Exercises in shaping a minibinder for a bacterial DUF2237 protein

The target is a bacterial DUF2237 domain-containing protein: MADRNVLGGPLDPCGTEPLTGFYRDGCCSTGPQDLGRHTICGVVTAEFLAHQRSIGNDLSTPMPAYRFPGLVPGDRWCVTALNWLRAHEDGHACPVVLASTHEATLESVPLEVLRQYAVDVPDDLTDL

The starting design is a 65-residue minibinder: QLYSEMSKKEQKEFLKKKMQFQLEYYYKKAGLSDKEIDEKIDKIAEKTVKNIKPEQANYFVFLYK

This is the structural model for those sequences.
């Protein structure tokens, strides 16, 4: 896979339990059919899930016919870039795993914003 | 109901709801009226129904999930 993360390295998997990604392959890869840009590997929180529900994006209720298992706090999920950005603007964004966040995210969300929520790069070392 | 089991009319309406949810906020911030937003989303949904394979679209329904 030639996909790159927002740090310029190879895209790491996001998670397999729950099995995430637009292609349900565990990776936040994207393509022309991914109109939502499921490119941010988020570690969802209760606050983020409540925010998403409040704006009409219920991430907690399973939809098995669409291979969506319903999320609980702590799950890793490839969240859509614009919904995550809205959560950030509203003060409810979840942490992100930069190594697993696809570089296409930068079309919508600046790296500096993502870095504020990174769980995989300490602040002391984030001047990369 | 899976997207691949919907009629084309139902598919278009389903996509419009999903795209409107994601895009409406930012289109409003950009100054588009409700009418302009509906027109843009309608055109995108119509194009998507014509151009995407139904099996791929079952995963596409997770656009916001």
């Amino acid at each position: 896979m030639a996909d790159r993360n927002v740090l310029g390295g190879p895209l790491d998997p996001c998670g397999t339990e729950p099995l995430t990604g637009f292609y349900r392959d565990g990776c936040c890869s994207t393509g022309p059919q991914d109109l939502g840009r499921h490119t941010i590997c988020g570690v969802v929180t209760a606050e983020f899930l409540a925010h998403q529900r409040s704006i009409g994006n219920d991430l907690s209720t399973p939809m098995p016919a669409y291979r969506f298992p319903g999320l609980v706090p702590g799950d890793r999920w490839c969240v859509t870039a614009l919904n995550w950005l809205r959560a950030h603007e509203d003060g409810h964004a979840c942490p992100v795993v930069l190594a697993s966040t696809h570089e296409a995210t930068l079309e919508s969300v600046p790296l500096e914003v993502l870095r504020q929520y990174a769980v995989d790069v300490p602040d002391d070392l984030t001047d990369l | 109901q899976l997207y691949s089991e919907m009629s084309k009319k139902e598919q278009k309406e389903f996509l419009k709801k999903k795209m409107q949810f994601q895009l409406e906020y930012y289109y409003k911030k950009a100054g588009l009226s409700d009418k302009e937003i509906d027109e843009k989303i309608d055109k995108i949904a119509e194009k998507t129904v014509k151009n995407i394979k139904p099996e791929q679209a079952n995963y596409f329904v997770f656009l916001y999930k």

The target's site consists mostly of loops, which present hydrophobic side chains such as Phe22, Leu35 and Tyr66 among polar ones such as Arg24 and Gln33. Strand residues including Trp77 and helical residues including Leu82 and Asn83 complete it. Every structure here is a computer prediction, and every outcome is calculated from the modelled interface rather than measured.

Problem. The starting design has no reliable placement on the target. What does p.Leu2Tyr + p.Phe62Leu, in its opening loop and helix 3, do?

Solution. Computed binding goes down, and the start is retained. One edit adds an aromatic ring and the other removes one, but neither model is certain enough for contacts to explain the drop.

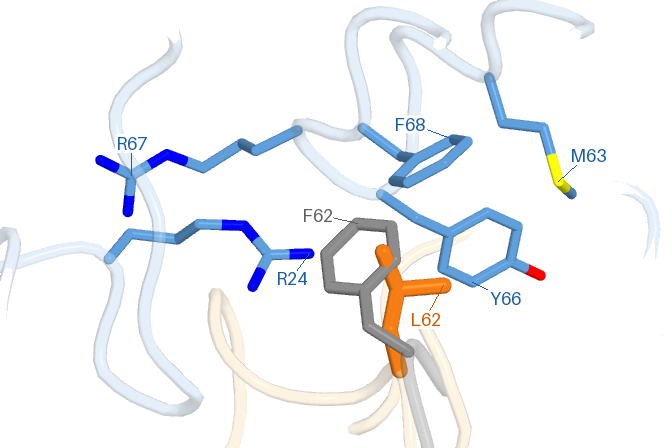
The p.Phe62Leu edit, old side chain gray and new orange, with target residues including Arg24, Tyr66 and Phe68 in blue. The close-ups each come from a single predicted structure, whose polar contacts are dashed; the text goes by what most predictions agree on, which may be fewer bonds.

Problem. Does p.Ile44Leu, which moves a side-chain branch in helix 2, matter?

Solution. The mutant is about level by the score and is set aside. Size and hydrophobicity are conserved, and the binder's position remains uncertain.

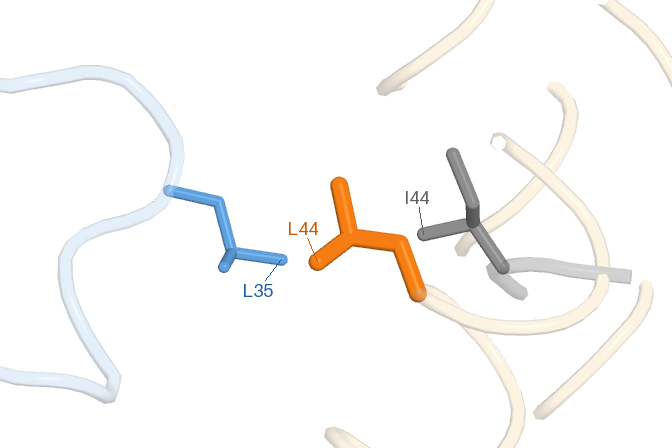
The p.Ile44Leu edit beside target Leu35.

Problem. What follows from p.Phe21Asp + p.Thr48Ser, in helices 1 and 2?

Solution. Computed binding hardly moves, so the start stands. The small Ser48 rests against target Leu35, while the acidic Asp21 finds no lasting partner.

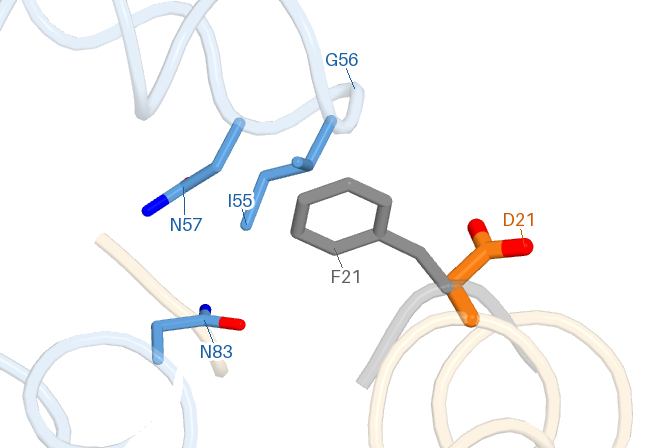
The p.Phe21Asp edit with target Ile55, Gly56, Asn57 and Asn83.

Problem. Suppose p.Leu2Val + p.Tyr64Thr shrinks a side chain in each terminal loop. What happens?

Solution. Predicted binding is much the same, and neither edit is kept. With no dependable placement before or after, this says little about what either position needs.

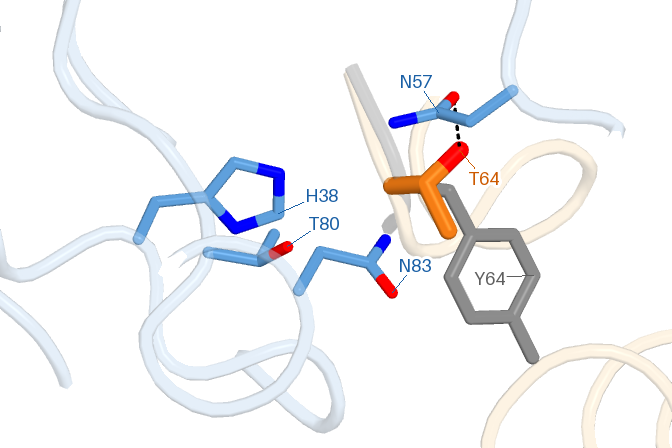
The p.Tyr64Thr edit with target His38, Asn57, Thr80 and Asn83.

Problem. How does p.Phe60Gln + p.Leu63Arg fare, in helix 3 and the following loop?

Solution. It is a poorer predicted binder than the start and is dropped. Trading hydrophobic side chains for polar and charged ones may remove surface suited to burial, though there are no trustworthy contacts to confirm this.

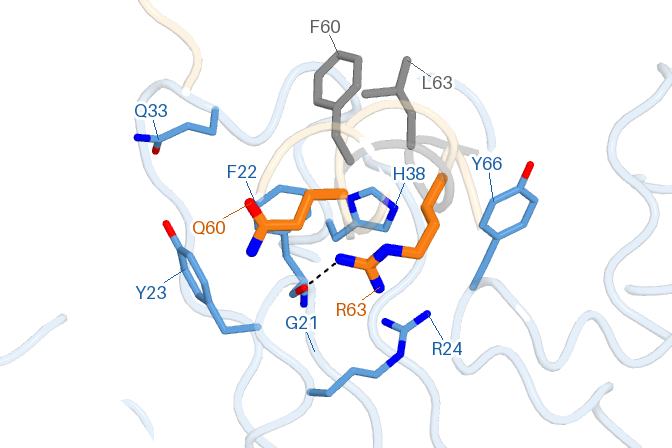
The p.Phe60Gln and p.Leu63Arg edits among target residues including Phe22, Gln33 and His38.

Problem. What about p.Tyr3Phe + p.Tyr26His, removing a hydroxyl in the opening loop and shrinking a ring in helix 1?

Solution. Computed binding goes up sharply, making this the best design so far. The binder now has a defined position: its Phe3 backbone hydrogen-bonds to target Tyr66, and His26 lies against target Leu82. Since the edits arrive together, neither can claim the gain alone.

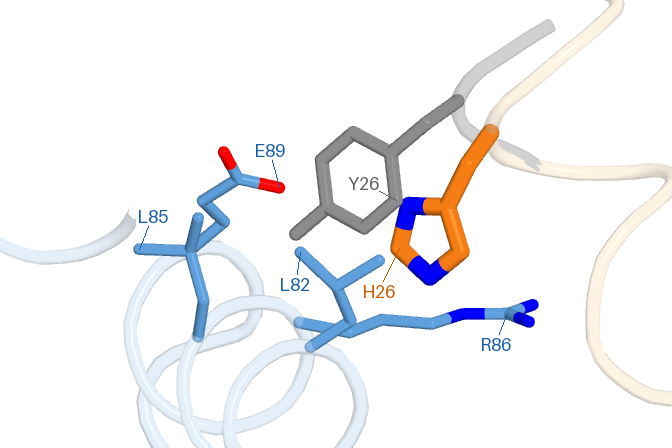
The p.Tyr26His edit with target Leu82, Leu85, Arg86 and Glu89.

Problem. With both carried forward, what does p.Met19Trp + p.Gln22Ser do in helix 1?

Solution. The mutant is far inferior by the score and is discarded. Beforehand, Met19 only grazes target Leu35, while Gln22 hydrogen-bonds to target Asn83 and the Gly56 backbone; afterwards the binder cannot be placed reliably. Serine may be too short for those bonds, or tryptophan too bulky for its space.

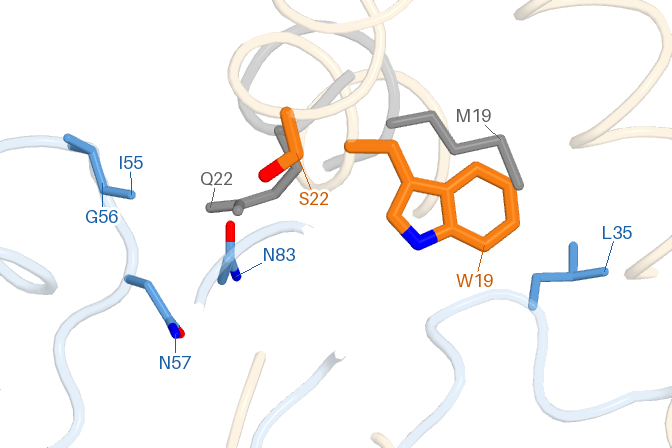
The p.Met19Trp and p.Gln22Ser edits laid onto the earlier design's pose, near target Leu35, Gly56 and Asn83.

Problem. What is the effect of p.Phe60Tyr, which adds a hydroxyl in helix 3?

Solution. This is a better predicted binder, and Tyr60 is kept. Phe60 contacts target Phe22 and Gln33; Tyr60 retains only Phe22, and binder Asn51 loses its backbone hydrogen bond to Gln33. A ring with a polar tip may suit this mixed surface, but the contacts do not account for the gain.

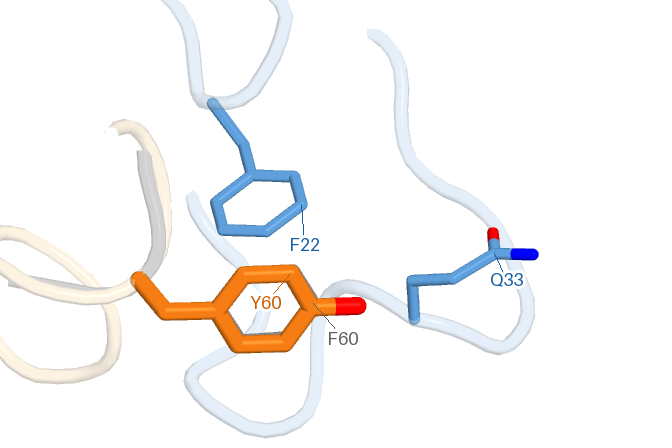
The p.Phe60Tyr edit with target Phe22 and Gln33.

Problem. Where does p.Phe3Tyr + p.Gln56Thr, in the opening loop and helix 3, lead?

Solution. Computed binding falls steeply, so neither edit stays. Position 3 loses its bond to target Tyr66, and position 56 its faint contact with target Tyr23 and Gln33. The binder shifts, gaining contacts along helix 1 but separating Leu2 from target Ala65 and Tyr66, and Gln22 from target Asn83. The restored hydroxyl may unsettle the opening loop, although Thr56 could also be responsible.

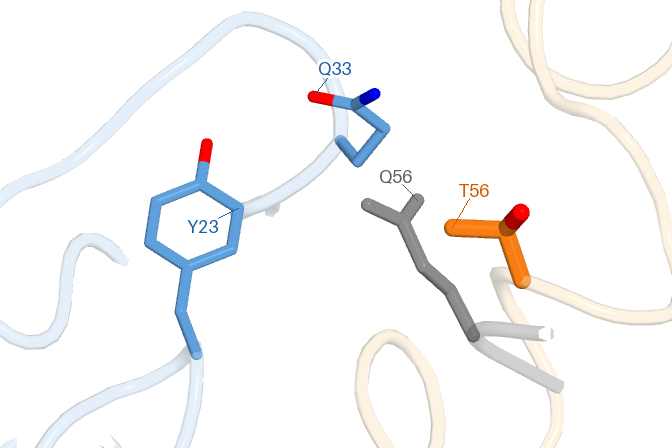
The p.Gln56Thr edit with target Tyr23 and Gln33.

Problem. What if p.Gln56Glu alone puts a negative charge there?

Solution. By the score it is roughly a tie, and Gln56 remains. Glutamate still brushes target Tyr23, though no longer Gln33. This peripheral position appears to tolerate an acid of similar shape.

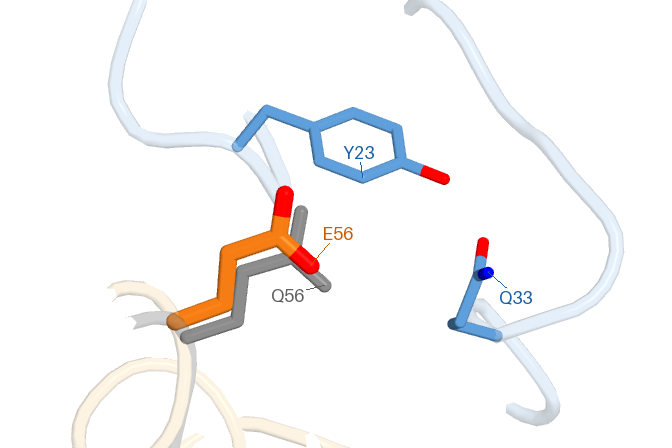
The p.Gln56Glu edit beside target Tyr23 and Gln33.

Problem. How does p.Lys29Asn, removing a positive charge from helix 1, compare?

Solution. Computed binding is essentially unchanged, and the edit is left behind. Lys29 forms a salt bridge with target Glu89, whereas the shorter asparagine makes no persistent contact. The bridge seems to add little, perhaps because water competes for both charges.

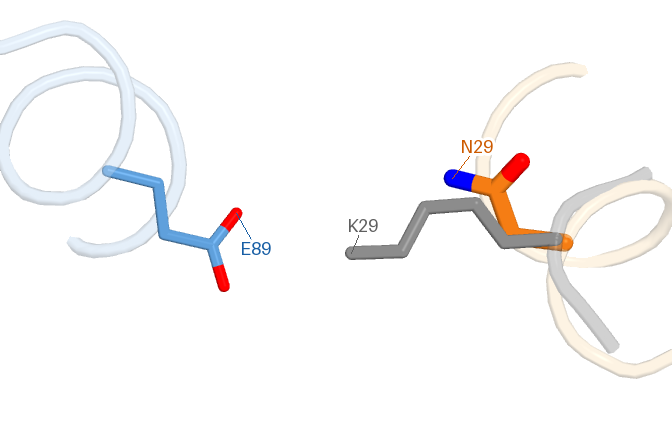
The p.Lys29Asn edit with target Glu89.

Problem. And p.Lys53Ser, in the loop before helix 3?

Solution. The mutant is a much poorer predicted binder, so Lys53 stays. The lysine only skims target Gln33, yet with serine the whole placement becomes uncertain. So faint a contact does not explain the loss; an effect on loop shape or overall charge is possible.

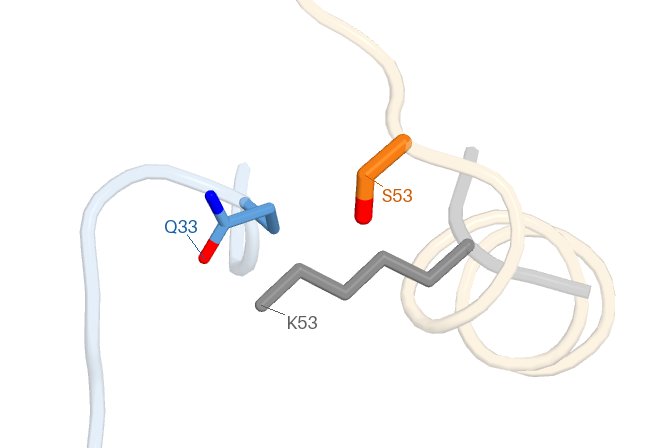
The p.Lys53Ser edit near target Gln33.

Problem. What comes of p.Asn58Val + p.Tyr60Phe, both in helix 3?

Solution. Computed binding goes down a long way, and the pair is rejected. Val58 loses the contact Asn58 makes with target Tyr66, and ring 60 moves from target Phe22 to Gln33. Some contacts form elsewhere, but others go, including binder Phe3's bond to Tyr66. Undoing the favorable Tyr60 probably contributes, and valine, poorly suited to helices, may add to the cost.

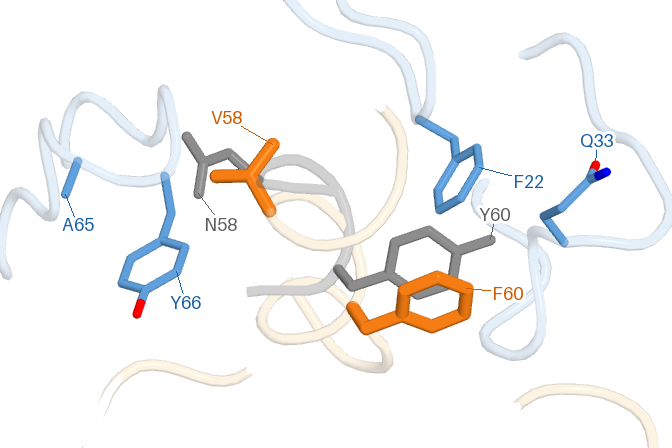
The p.Asn58Val and p.Tyr60Phe edits with target Phe22, Gln33, Ala65 and Tyr66.

Problem. What does p.His26Tyr + p.Ile44Leu do, in helices 1 and 2?

Solution. It is superior by the score and becomes the best design so far. Tyr26 keeps the contact with target Leu82 and adds a hydrogen bond to its backbone. Leu44 settles against target Leu35, which Ile44 scarcely reaches. Binder Phe62 exchanges target Met63 for Trp77, and the Lys29 salt bridge disappears. Tyrosine's reach and leucine's shape may both help, but their shares are unknown; Leu44 alone makes no clear difference in the starting design.

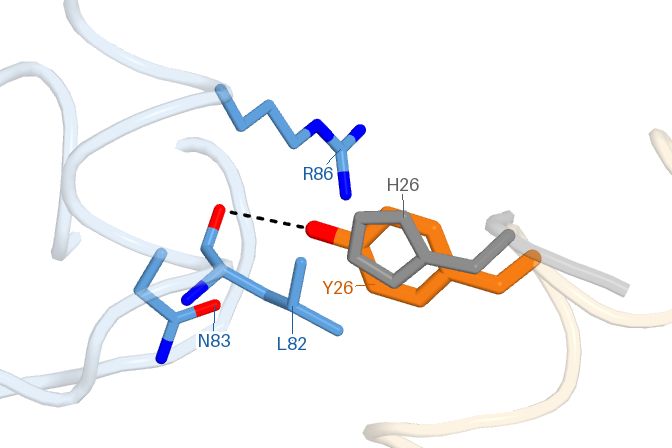
The p.His26Tyr edit with target Leu82, Asn83 and Arg86.

Problem. On this background, how does p.Leu63Arg in the closing loop fare?

Solution. Computed binding drops heavily, and Leu63 is retained. Leucine nestles against target Phe22 and Leu35 and makes a backbone-to-backbone hydrogen bond with Gly36. With arginine no dependable arrangement emerges, plausibly because a long, charged side chain fits this hydrophobic patch badly.

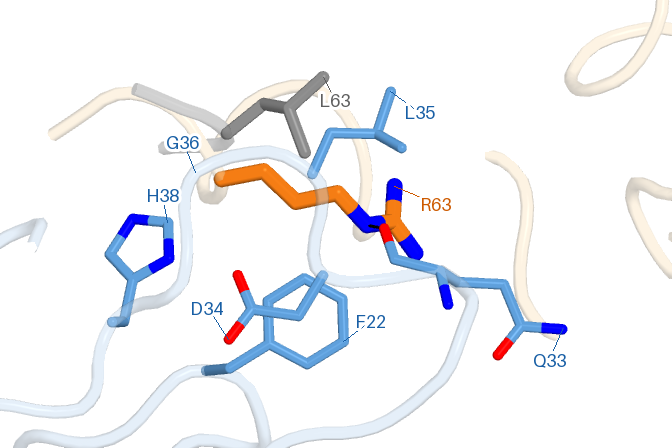
The p.Leu63Arg edit among target residues including Phe22, Leu35 and Gly36.

Problem. What happens at the other end with p.Leu2Glu?

Solution. The result is a far poorer predicted binder, and it is not kept. Leu2 sits against target Ala65 and Tyr66, which glutamate hardly meets. Binder Lys29 regains its salt bridge, and Phe62 returns from target Trp77 to Met63. The likely cost is replacing nonpolar contact with a charge that prefers water.

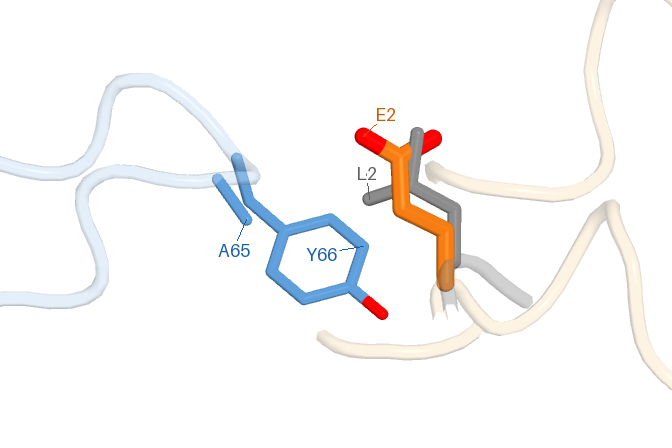
The p.Leu2Glu edit with target Ala65 and Tyr66.

Problem. How does p.Phe14Tyr + p.Val61Pro, in helices 1 and 3, compare?

Solution. By the score it is greatly inferior, and both edits are dropped. Neither residue at 14 holds a target contact, and Pro61 meets target Tyr66 as valine does. However, despite gains elsewhere, binder Tyr59, Tyr60 and Phe62 lose target Arg24, Phe22 and Trp77 respectively. Proline lacks a backbone amide hydrogen and may distort helix 3, though its effect is not isolated.

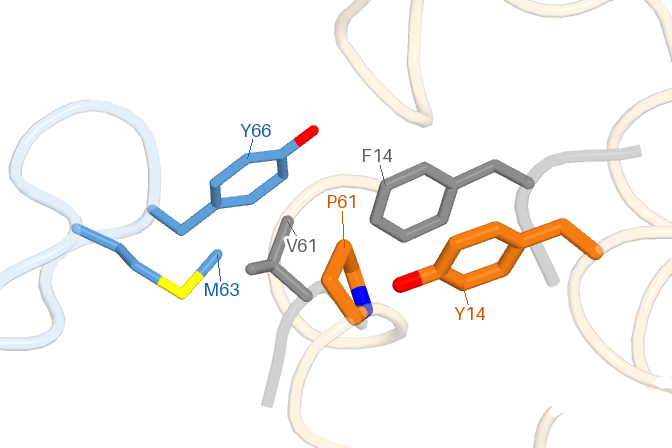
The p.Phe14Tyr and p.Val61Pro edits, with target Met63 and Tyr66.

The best design overall is a far better predicted binder than the start, has a confidently modelled interface, and carries p.Tyr3Phe + p.Ile44Leu + p.Phe60Tyr: QLFSEMSKKEQKEFLKKKMQFQLEYYYKKAGLSDKEIDEKIDKLAEKTVKNIKPEQANYYVFLYK

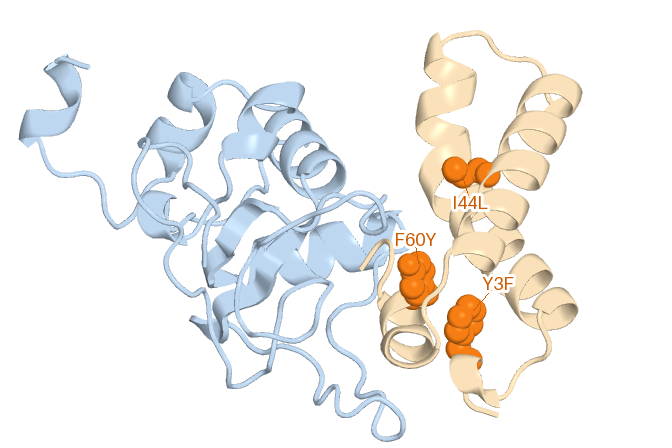
The final complex, target pale blue and binder pale orange, with side chains that differ from the start as orange spheres.

What, then, does this target want? The predictions favor an aromatic-rich helix 3, with Tyr59 against target Phe22, Tyr23 and Arg24, tyrosine rather than phenylalanine at 60 against Phe22, and Phe62 among target Arg24, Tyr66, Phe68 and Trp77. Binder residues 63 to 65 add backbone hydrogen bonds. Leucines at 2, 44 and 63 cover nonpolar surface around target Tyr66, Leu35 and Phe22. In helix 1, Gln22 and Tyr26 offer hydrogen bonds to target Asn83 and the Leu82 backbone, though support for these two, as for Phe3 and Leu44, comes from paired edits.

The predictions disfavor glutamate at binder position 2, arginine at 63, serine at 53 and, less certainly, proline within helix 3. They are more forgiving at the edge, where losing the charge at 29 or adding one at 56 changes little.